Designing a minibinder against the phosphatase NudJ

This site on NudJ, a phosphatase from Pseudohongiella nitratireducens, poses a problem of mixed chemistry. Leucines and valines lie among charged side chains and exposed backbone, so a binder must cover nonpolar surface without stranding polar groups away from water. Here a 68-residue minibinder meets the site with two helices. All structures and binding outcomes below are computed predictions, with no experimental measurement behind them.

Target sequence: MASNRTWFPHSTVAVIVEHPEDSTLPADDRRFLMVEEMEGDVRVLNQPAGHMEDEETILQAAVREALEETGWEVAPTGLIGIYQLEISKQADPALPTVERKTYIRFAFVAKAVAHHPDMALDEDILRADWFTLKEINSAPHLRSPIVKQAILDYLDGAAYPLSLLRTCKWSQHF

Starting binder: MARYTVESAERHLDRARRILEESRGPGDEEHAEQVLEALAEANERLLEQEERRQEQERHQERHQERHQ

Folding the sequences together gives this model.
Amino acid sequence: MASNRTWFPHSTVAVIVEHPEDSTLPADDRRFLMVEEMEGDVRVLNQPAGHMEDEETILQAAVREALEETGWEVAPTGLIGIYQLEISKQADPALPTVERKTYIRFAFVAKAVAHHPDMALDEDILRADWFTLKEINSAPHLRSPIVKQAILDYLDGAAYPLSLLRTCKWSQHF
Amino acid sequence: MARYTVESAERHLDRARRILEESRGPGDEEHAEQVLEALAEANERLLEQEERRQEQERHQERHQERHQ
Repeated sequence: MASNRTWFPHSTVAVIVEHPEDSTLPADDRRFLMVEEMEGDVRVLNQPAGHMEDEETILQAAVREALEETGWEVAPTGLIGIYQLEISKQADPALPTVERKTYIRFAFVAKAVAHHPDMALDEDILRADWFTLKEINSAPHLRSPIVKQAILDYLDGAAYPLSLLRTCKWSQHF
Repeated sequence: MARYTVESAERHLDRARRILEESRGPGDEEHAEQVLEALAEANERLLEQEERRQEQERHQERHQERHQ
């Protein structure tokens, strides 16, 4: 059955936040801010991440999601990359229809600023903590392949200036 | 237990500013200000949440005293 709605990708943000004391450690011991969350019935490990909301910029969304999901205020300092994920799932095995979703993830490098340990987290967040790269590589389920790839790109030195992101607000009067 | 205050928010923003100054690349000045604005907005929401929590605690304390 053809979709009866206008197609839009999911516009999402994520932050890669390394623990401030770890930059001189061996890679497997370096720690990253991560969330454990539910994807359906499965526990998955992810960066702090989520959809852009109305009336915010991509950068504002990254700051907001980090705070809401982990209680950390973070300062994005660069862009690691923009990742497109194409997901295909057969929703009903009796039908030939395959559900497809497209995610665009803007992944930032960000520095930890301050923690609010008593802040209530979003319902779907089981916990937020610092995970070593070894723990991340051993996790039984990551939210997607992009989770690991973004960390690898960060460790390889990927960093683009935030000036790639431009916002124009235009009140059209026609 | 320390409460989140205007002074707390000011310290957090000062720390963020120093981080951004140390990390700023060429042409990133406008975006550094956008990061600080995003954090300031988040801090305002946290301060508003703290005010609501304090009002709820005062209301509950008055209600409990009346039912003692």

Each variant is made from the incumbent, the best design so far, and its mutations are kept only if it takes the incumbent's place. All mutations are in the binder. The binder residues discussed are numbered 46 or lower, and the target residues 57 or higher.

What follows from Y4N/L20M/V35I, when Y4 rests on target H116, L20 on A75, and V35 on L59, A75 and P76?

Prediction: A large loss. I35 keeps the valine's partners, but N4 has no stable contact and M20 only grazes A75. Binder Q34 gains target T57, while M1 leaves D118. Weaker packing at positions 4 and 20 is a plausible cause.

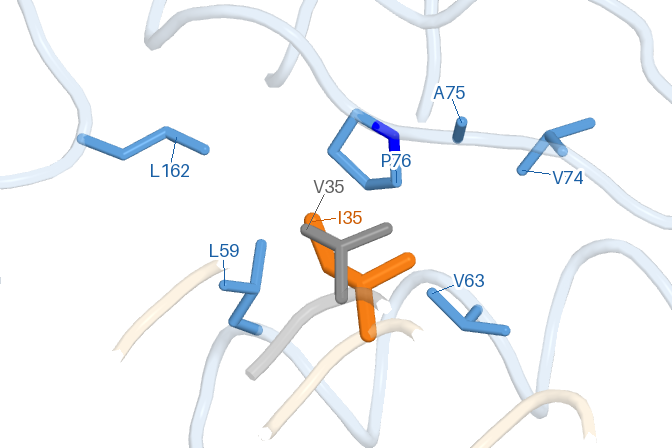
V35I beside target L59, A75 and P76, with the old side chain gray, the new one orange and target residues blue. Only one of the repeated predictions is pictured each time, with dashes for its possible hydrogen bonds; the description keeps to bonds found in a majority of the models.

Binder R15 lies against target V113 and hydrogen-bonds to its backbone, A42 grazes L67, and R45 has no regular partner. How does R15K/A42L/R45A fare?

Prediction: Essentially no change, so the incumbent stays. K15 preserves both interactions, A45 remains unengaged, and L42 reaches V63 and L67, while M1 loses D118. The added packing brings no net benefit in this combination.

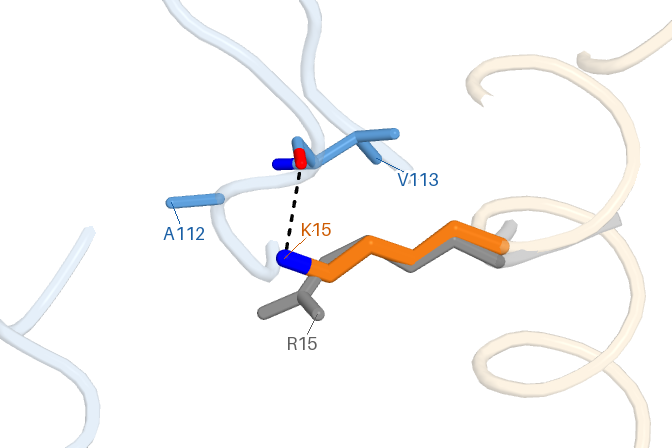
R15K with target A112 and V113.

What does A16Q/H31Q do, given that A16 touches target V113, while H31 contacts L162 and S163 and hydrogen-bonds to the backbone of L162 and L165?

Prediction: The loss is large, and the binder cannot be placed reliably. Glutamine may crowd the alanine's space or fail to reproduce the histidine's bonding geometry.

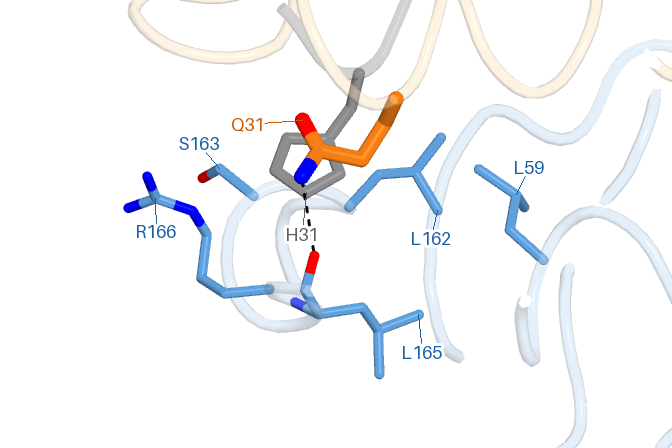
H31Q near target L162, S163 and L165.

Binder S23 sits against target T77, and V35 against L59, A75 and P76. What comes of S23N/V35I?

Prediction: A gain, and this variant becomes the incumbent. Both positions keep their partners. Binder Q34 adds packing with T57 and a backbone hydrogen bond to Q60, and the P26 backbone bonds to S163. Isoleucine's extra carbon may fill the nonpolar patch better, but I35 also appeared in a losing variant, and neither mutation can take sole credit.

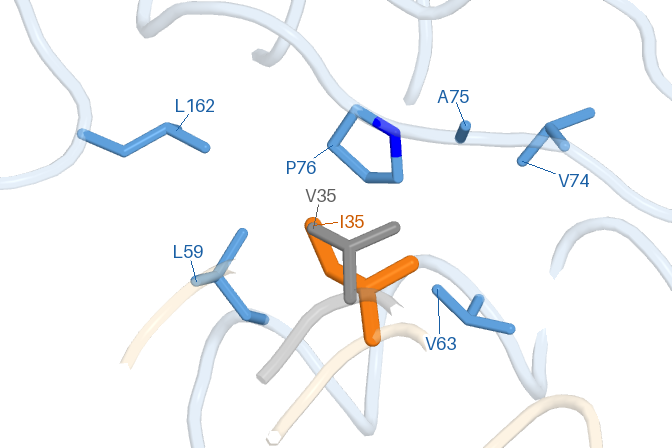
V35I among target L59, V63, A75 and P76.

How does L20F/A38E/L39E compare, where L20 meets target A75, A38 meets Q60 and V63, and L39 meets V63 and E73?

Prediction: A large loss, with the binder shifting on the target. F20 only brushes P76 and L162, E38 hydrogen-bonds to T57, E39 lies on V63 and A75, and binder A16 leaves V113. Pressing carboxylates against nonpolar surface near acidic E73 probably costs more than the new contacts repay.

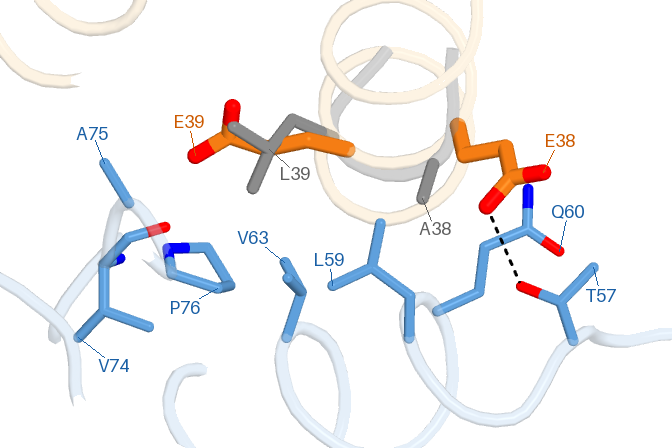
A38E and L39E with target T57, Q60, V63 and A75, the old binder overlaid on the new pose.

With Y4 against target H116 and L39 against V63 and E73, what is the effect of Y4A/L39W?

Prediction: This brings a large loss and leaves no trustworthy model of the complex. Tryptophan may be too bulky for position 39, and alanine removes the ring that met H116. Either could be responsible.

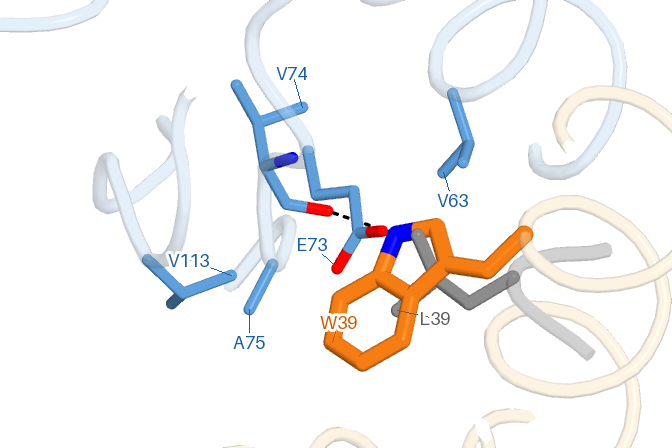
L39W with target V63, E73, V74 and V113.

Binder R15 bonds to the backbone of target V113, and Q34 makes packing contacts and hydrogen bonds with T57 and Q60. What happens with R15N/Q34N?

Prediction: A loss. N15 retains the V113 interactions, but N34 hardly reaches Q60. Binder I35 also loses L59 and P26 its bond to S163, though H31 gains packing with L165. Asparagine, one carbon shorter than glutamine, seems too short for position 34.

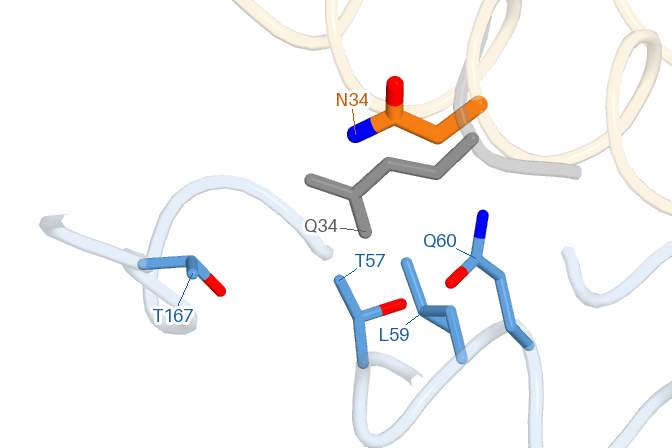
Q34N beside target T57, L59 and Q60.

Where does E30L/I35F/L46F lead, when E30 skims target T167, I35 covers L59, A75 and P76, and L46 touches H116?

Prediction: To a large loss, with no dependable placement of the binder. A rigid phenyl ring may overfill the space that isoleucine occupies, although the other two mutations could contribute.

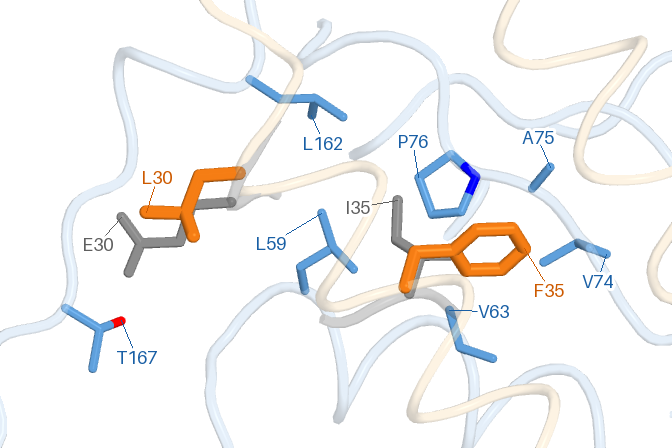
I35F and E30L with target L59, A75, P76 and T167.

Binder H12 hydrogen-bonds to target E73 and rests against it and A114, while I19 lies on K111 and V113. How does H12Y/I19V perform?

Prediction: A large loss. V19 keeps the same partners. Y12 contacts E73, A114 and H116, but the bond to E73 is gone, as is the one from P26 to S163. Although binder L46 adds L67 and M119, extra packing apparently cannot make up for the missing polar interactions.

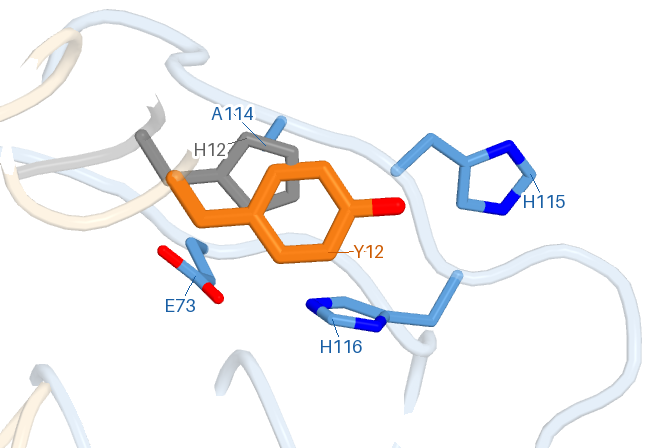
H12Y next to target E73, A114 and H116.

What about H12M/L20V/H31Y, where H12 bonds to target E73, L20 touches A75, and H31 bonds to the backbone of L162 and L165?

Prediction: The variant suffers a large loss, and its bound arrangement is uncertain. Methionine cannot donate a side-chain hydrogen bond, and tyrosine puts its polar group farther out than histidine does, so both polar attachments may be disrupted. The part played by V20 is unknown.

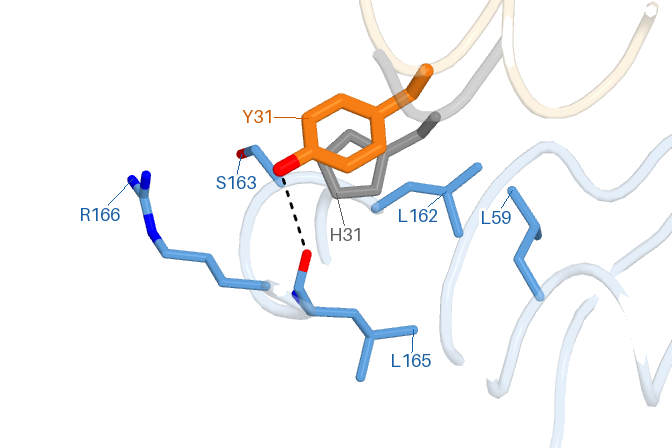
H31Y among target L59, L162, S163 and L165.

Binder R15 engages target V113, E30 brushes T167, and L39 lies across V63 and E73. What does R15K/E30D/L39N bring?

Prediction: A loss. K15 holds V113, D30 has no lasting contact, and binder I19 trades V113 for A75. N39 bonds to the V74 backbone but gives up the leucine's packing. Since K15 was tolerated earlier, uncovering nonpolar V63 is a likelier explanation.

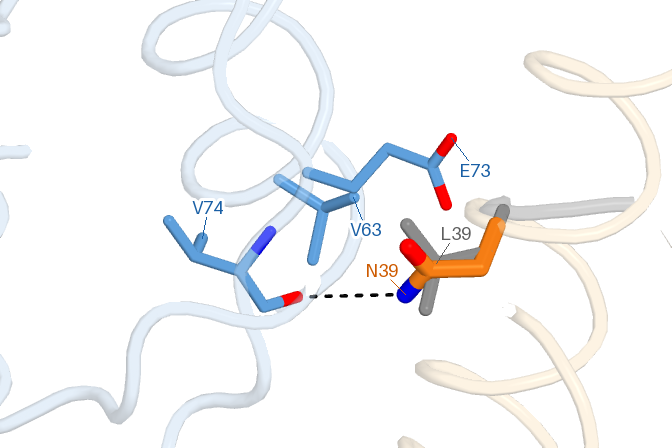
L39N with target V63, E73 and V74.

Given N23 on target T77 and L39 on V63 and E73, how does N23A/L39H turn out?

Prediction: As a loss. A23 still touches T77, and H39 contacts V63, E73, V74 and V113, hydrogen-bonding to E73 and the V74 backbone. Binder P26 loses its bond to S163. These contacts do not readily explain the result, though stripping water from a polar ring may be costly.

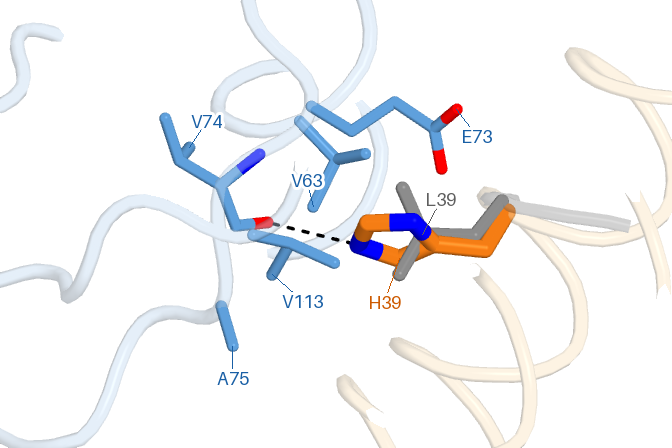
L39H amid target V63, E73, V74 and V113.

Binder M1 and R24 have no consistent partners in the incumbent, and A42 just reaches target L67. What results from M1S/R24L/A42L?

Prediction: A gain, making this the new incumbent. S1 hydrogen-bonds to D118, L24 settles on T77 and L162, and L42 covers V63, R64 and L67. Binder L46 adds M119, while the P26 bond to S163 disappears, suggesting that it is dispensable. Broader nonpolar coverage probably helps, but A42L was earlier part of a neutral variant and cannot be credited alone.

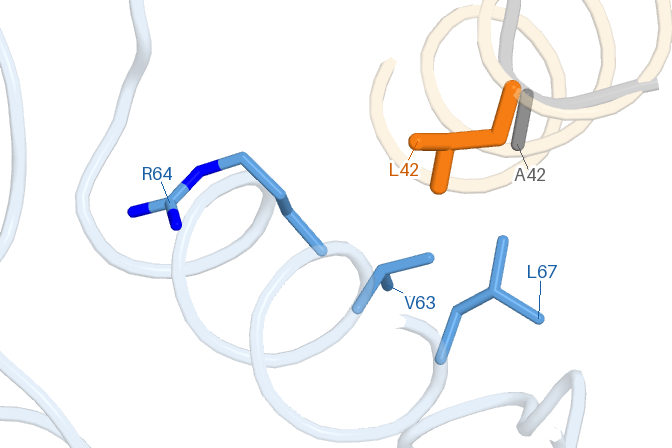
A42L facing target V63, R64 and L67.

How does I35E/L39F/R45H fare, when I35 now rests on target L59 and P76, L39 meets V63 and E73, and R45 grazes R64 and E68?

Prediction: A large loss. E35 keeps the same neighbors, F39 adds V74 and A75, H45 is unengaged, and binder L46 leaves M119. A charge on the nonpolar patch is a likely penalty, perhaps compounded by bulk at position 39.

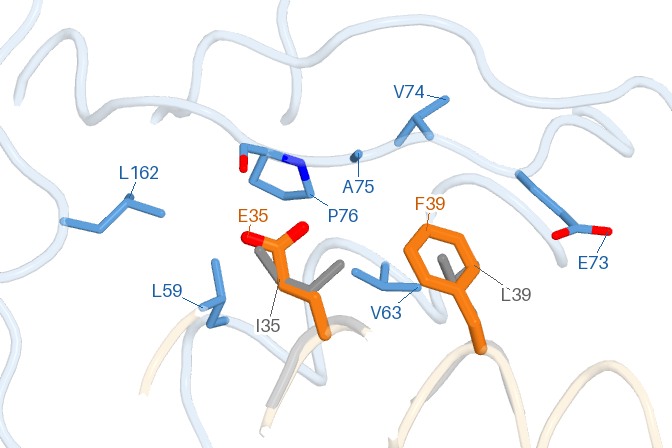
I35E and L39F with target L59, V63, E73 and P76.

Binder H12 bonds to target E73 and packs against it and A114, whereas N43 only skims E73 and H116. What is expected of H12S/N43L?

Prediction: No appreciable change, and the incumbent stands. S12 keeps the hydrogen bond, while L43 packs against E73. The pair may be sharing the work that histidine did.

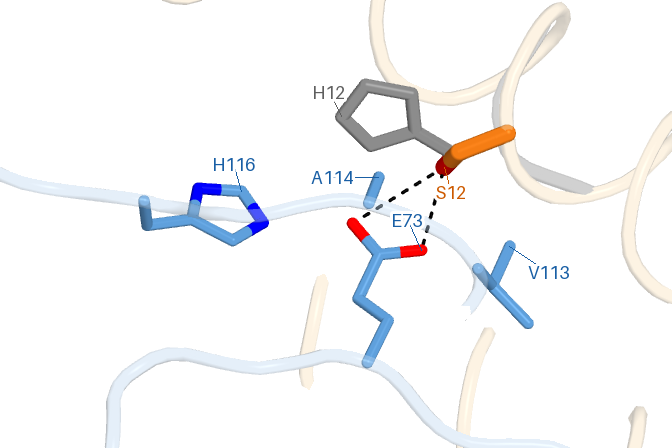
H12S near target E73, V113 and A114.

What does S1M/H12S/H31T do, where S1 bonds to target D118, H12 to E73, and H31 to the backbone of L162 and L165?

Prediction: It produces a loss. M1 is unengaged, S12 makes only glancing contacts, and T31 touches L162 without either backbone bond. Binder R3 picks up D118 and N43 bonds to E73, but L24, D28 and Q34 each lose an interaction. Threonine's short reach may loosen the hold on this target loop, though its effect is not isolated.

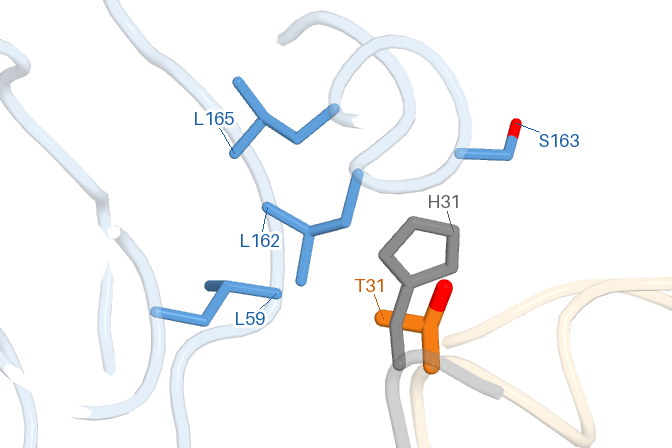
H31T beside target L59, L162, S163 and L165.

Binder L39 contacts target V63 and E73, and L42 spans V63, R64 and L67. What follows from L39K/L42A?

Prediction: A large loss. K39 forms a salt bridge with E73, but A42 scarcely reaches L67, neither residue covers V63, and binder L46 loses M119. The charge pair seems a poor exchange for the packing of two leucines.

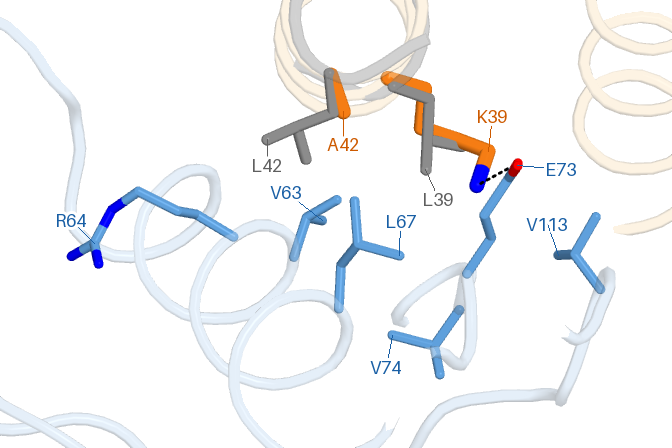
L39K and L42A with target V63, R64, L67 and E73.

The best design overall carries M1S/S23N/R24L/V35I/A42L. It shows a large predicted gain over the start, and its interface is modelled with confidence.

Final binder: SARYTVESAERHLDRARRILEENLGPGDEEHAEQILEALAELNERLLEQEERRQEQERHQERHQERHQ

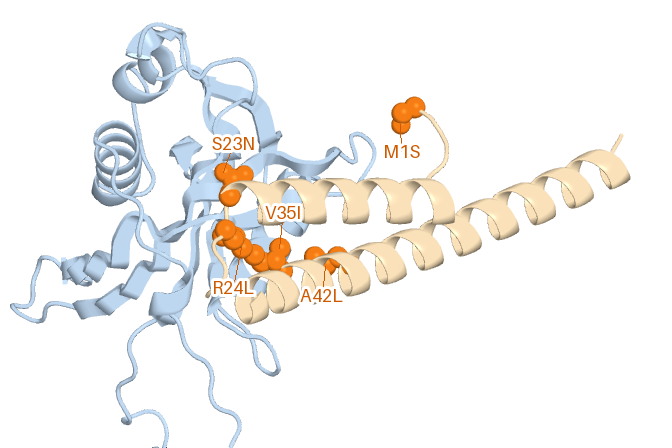
The final complex, with the target pale blue, the binder pale orange and side chains that differ from the start as orange spheres.

The predictions favor an aliphatic face on the binder's second helix: I35 on target L59 and P76, small A38 on Q60 and V63, L39 on V63 and E73, L42 on V63, R64 and L67, and L46 on L67, H116 and M119. From the first helix and the loop after it, A16, I19, L20, N23 and L24 extend the coverage over target V113, K111, A75, T77 and L162. Near the start of the chain, Y4 rests on H116 and S1 bonds to D118.

Around this packing, they favor polar groups with suitable reach: histidine at 31 for the backbone of target L162 and L165, glutamine at 34 for T57 and Q60, and a hydrogen-bond partner for E73 at 12, either histidine or serine accompanied by L43. Position 15 looks more permissive, since arginine, lysine and asparagine all reach the V113 backbone.

Because the mutations came in groups, rules for single positions remain inferences. Still, the predictions argue against charge or an aromatic ring at 35, a shorter side chain at 34, and replacing H31. The most consistent warning concerns L39: every variant that replaced it shows a predicted loss, even when the new residue added hydrogen bonds or a salt bridge.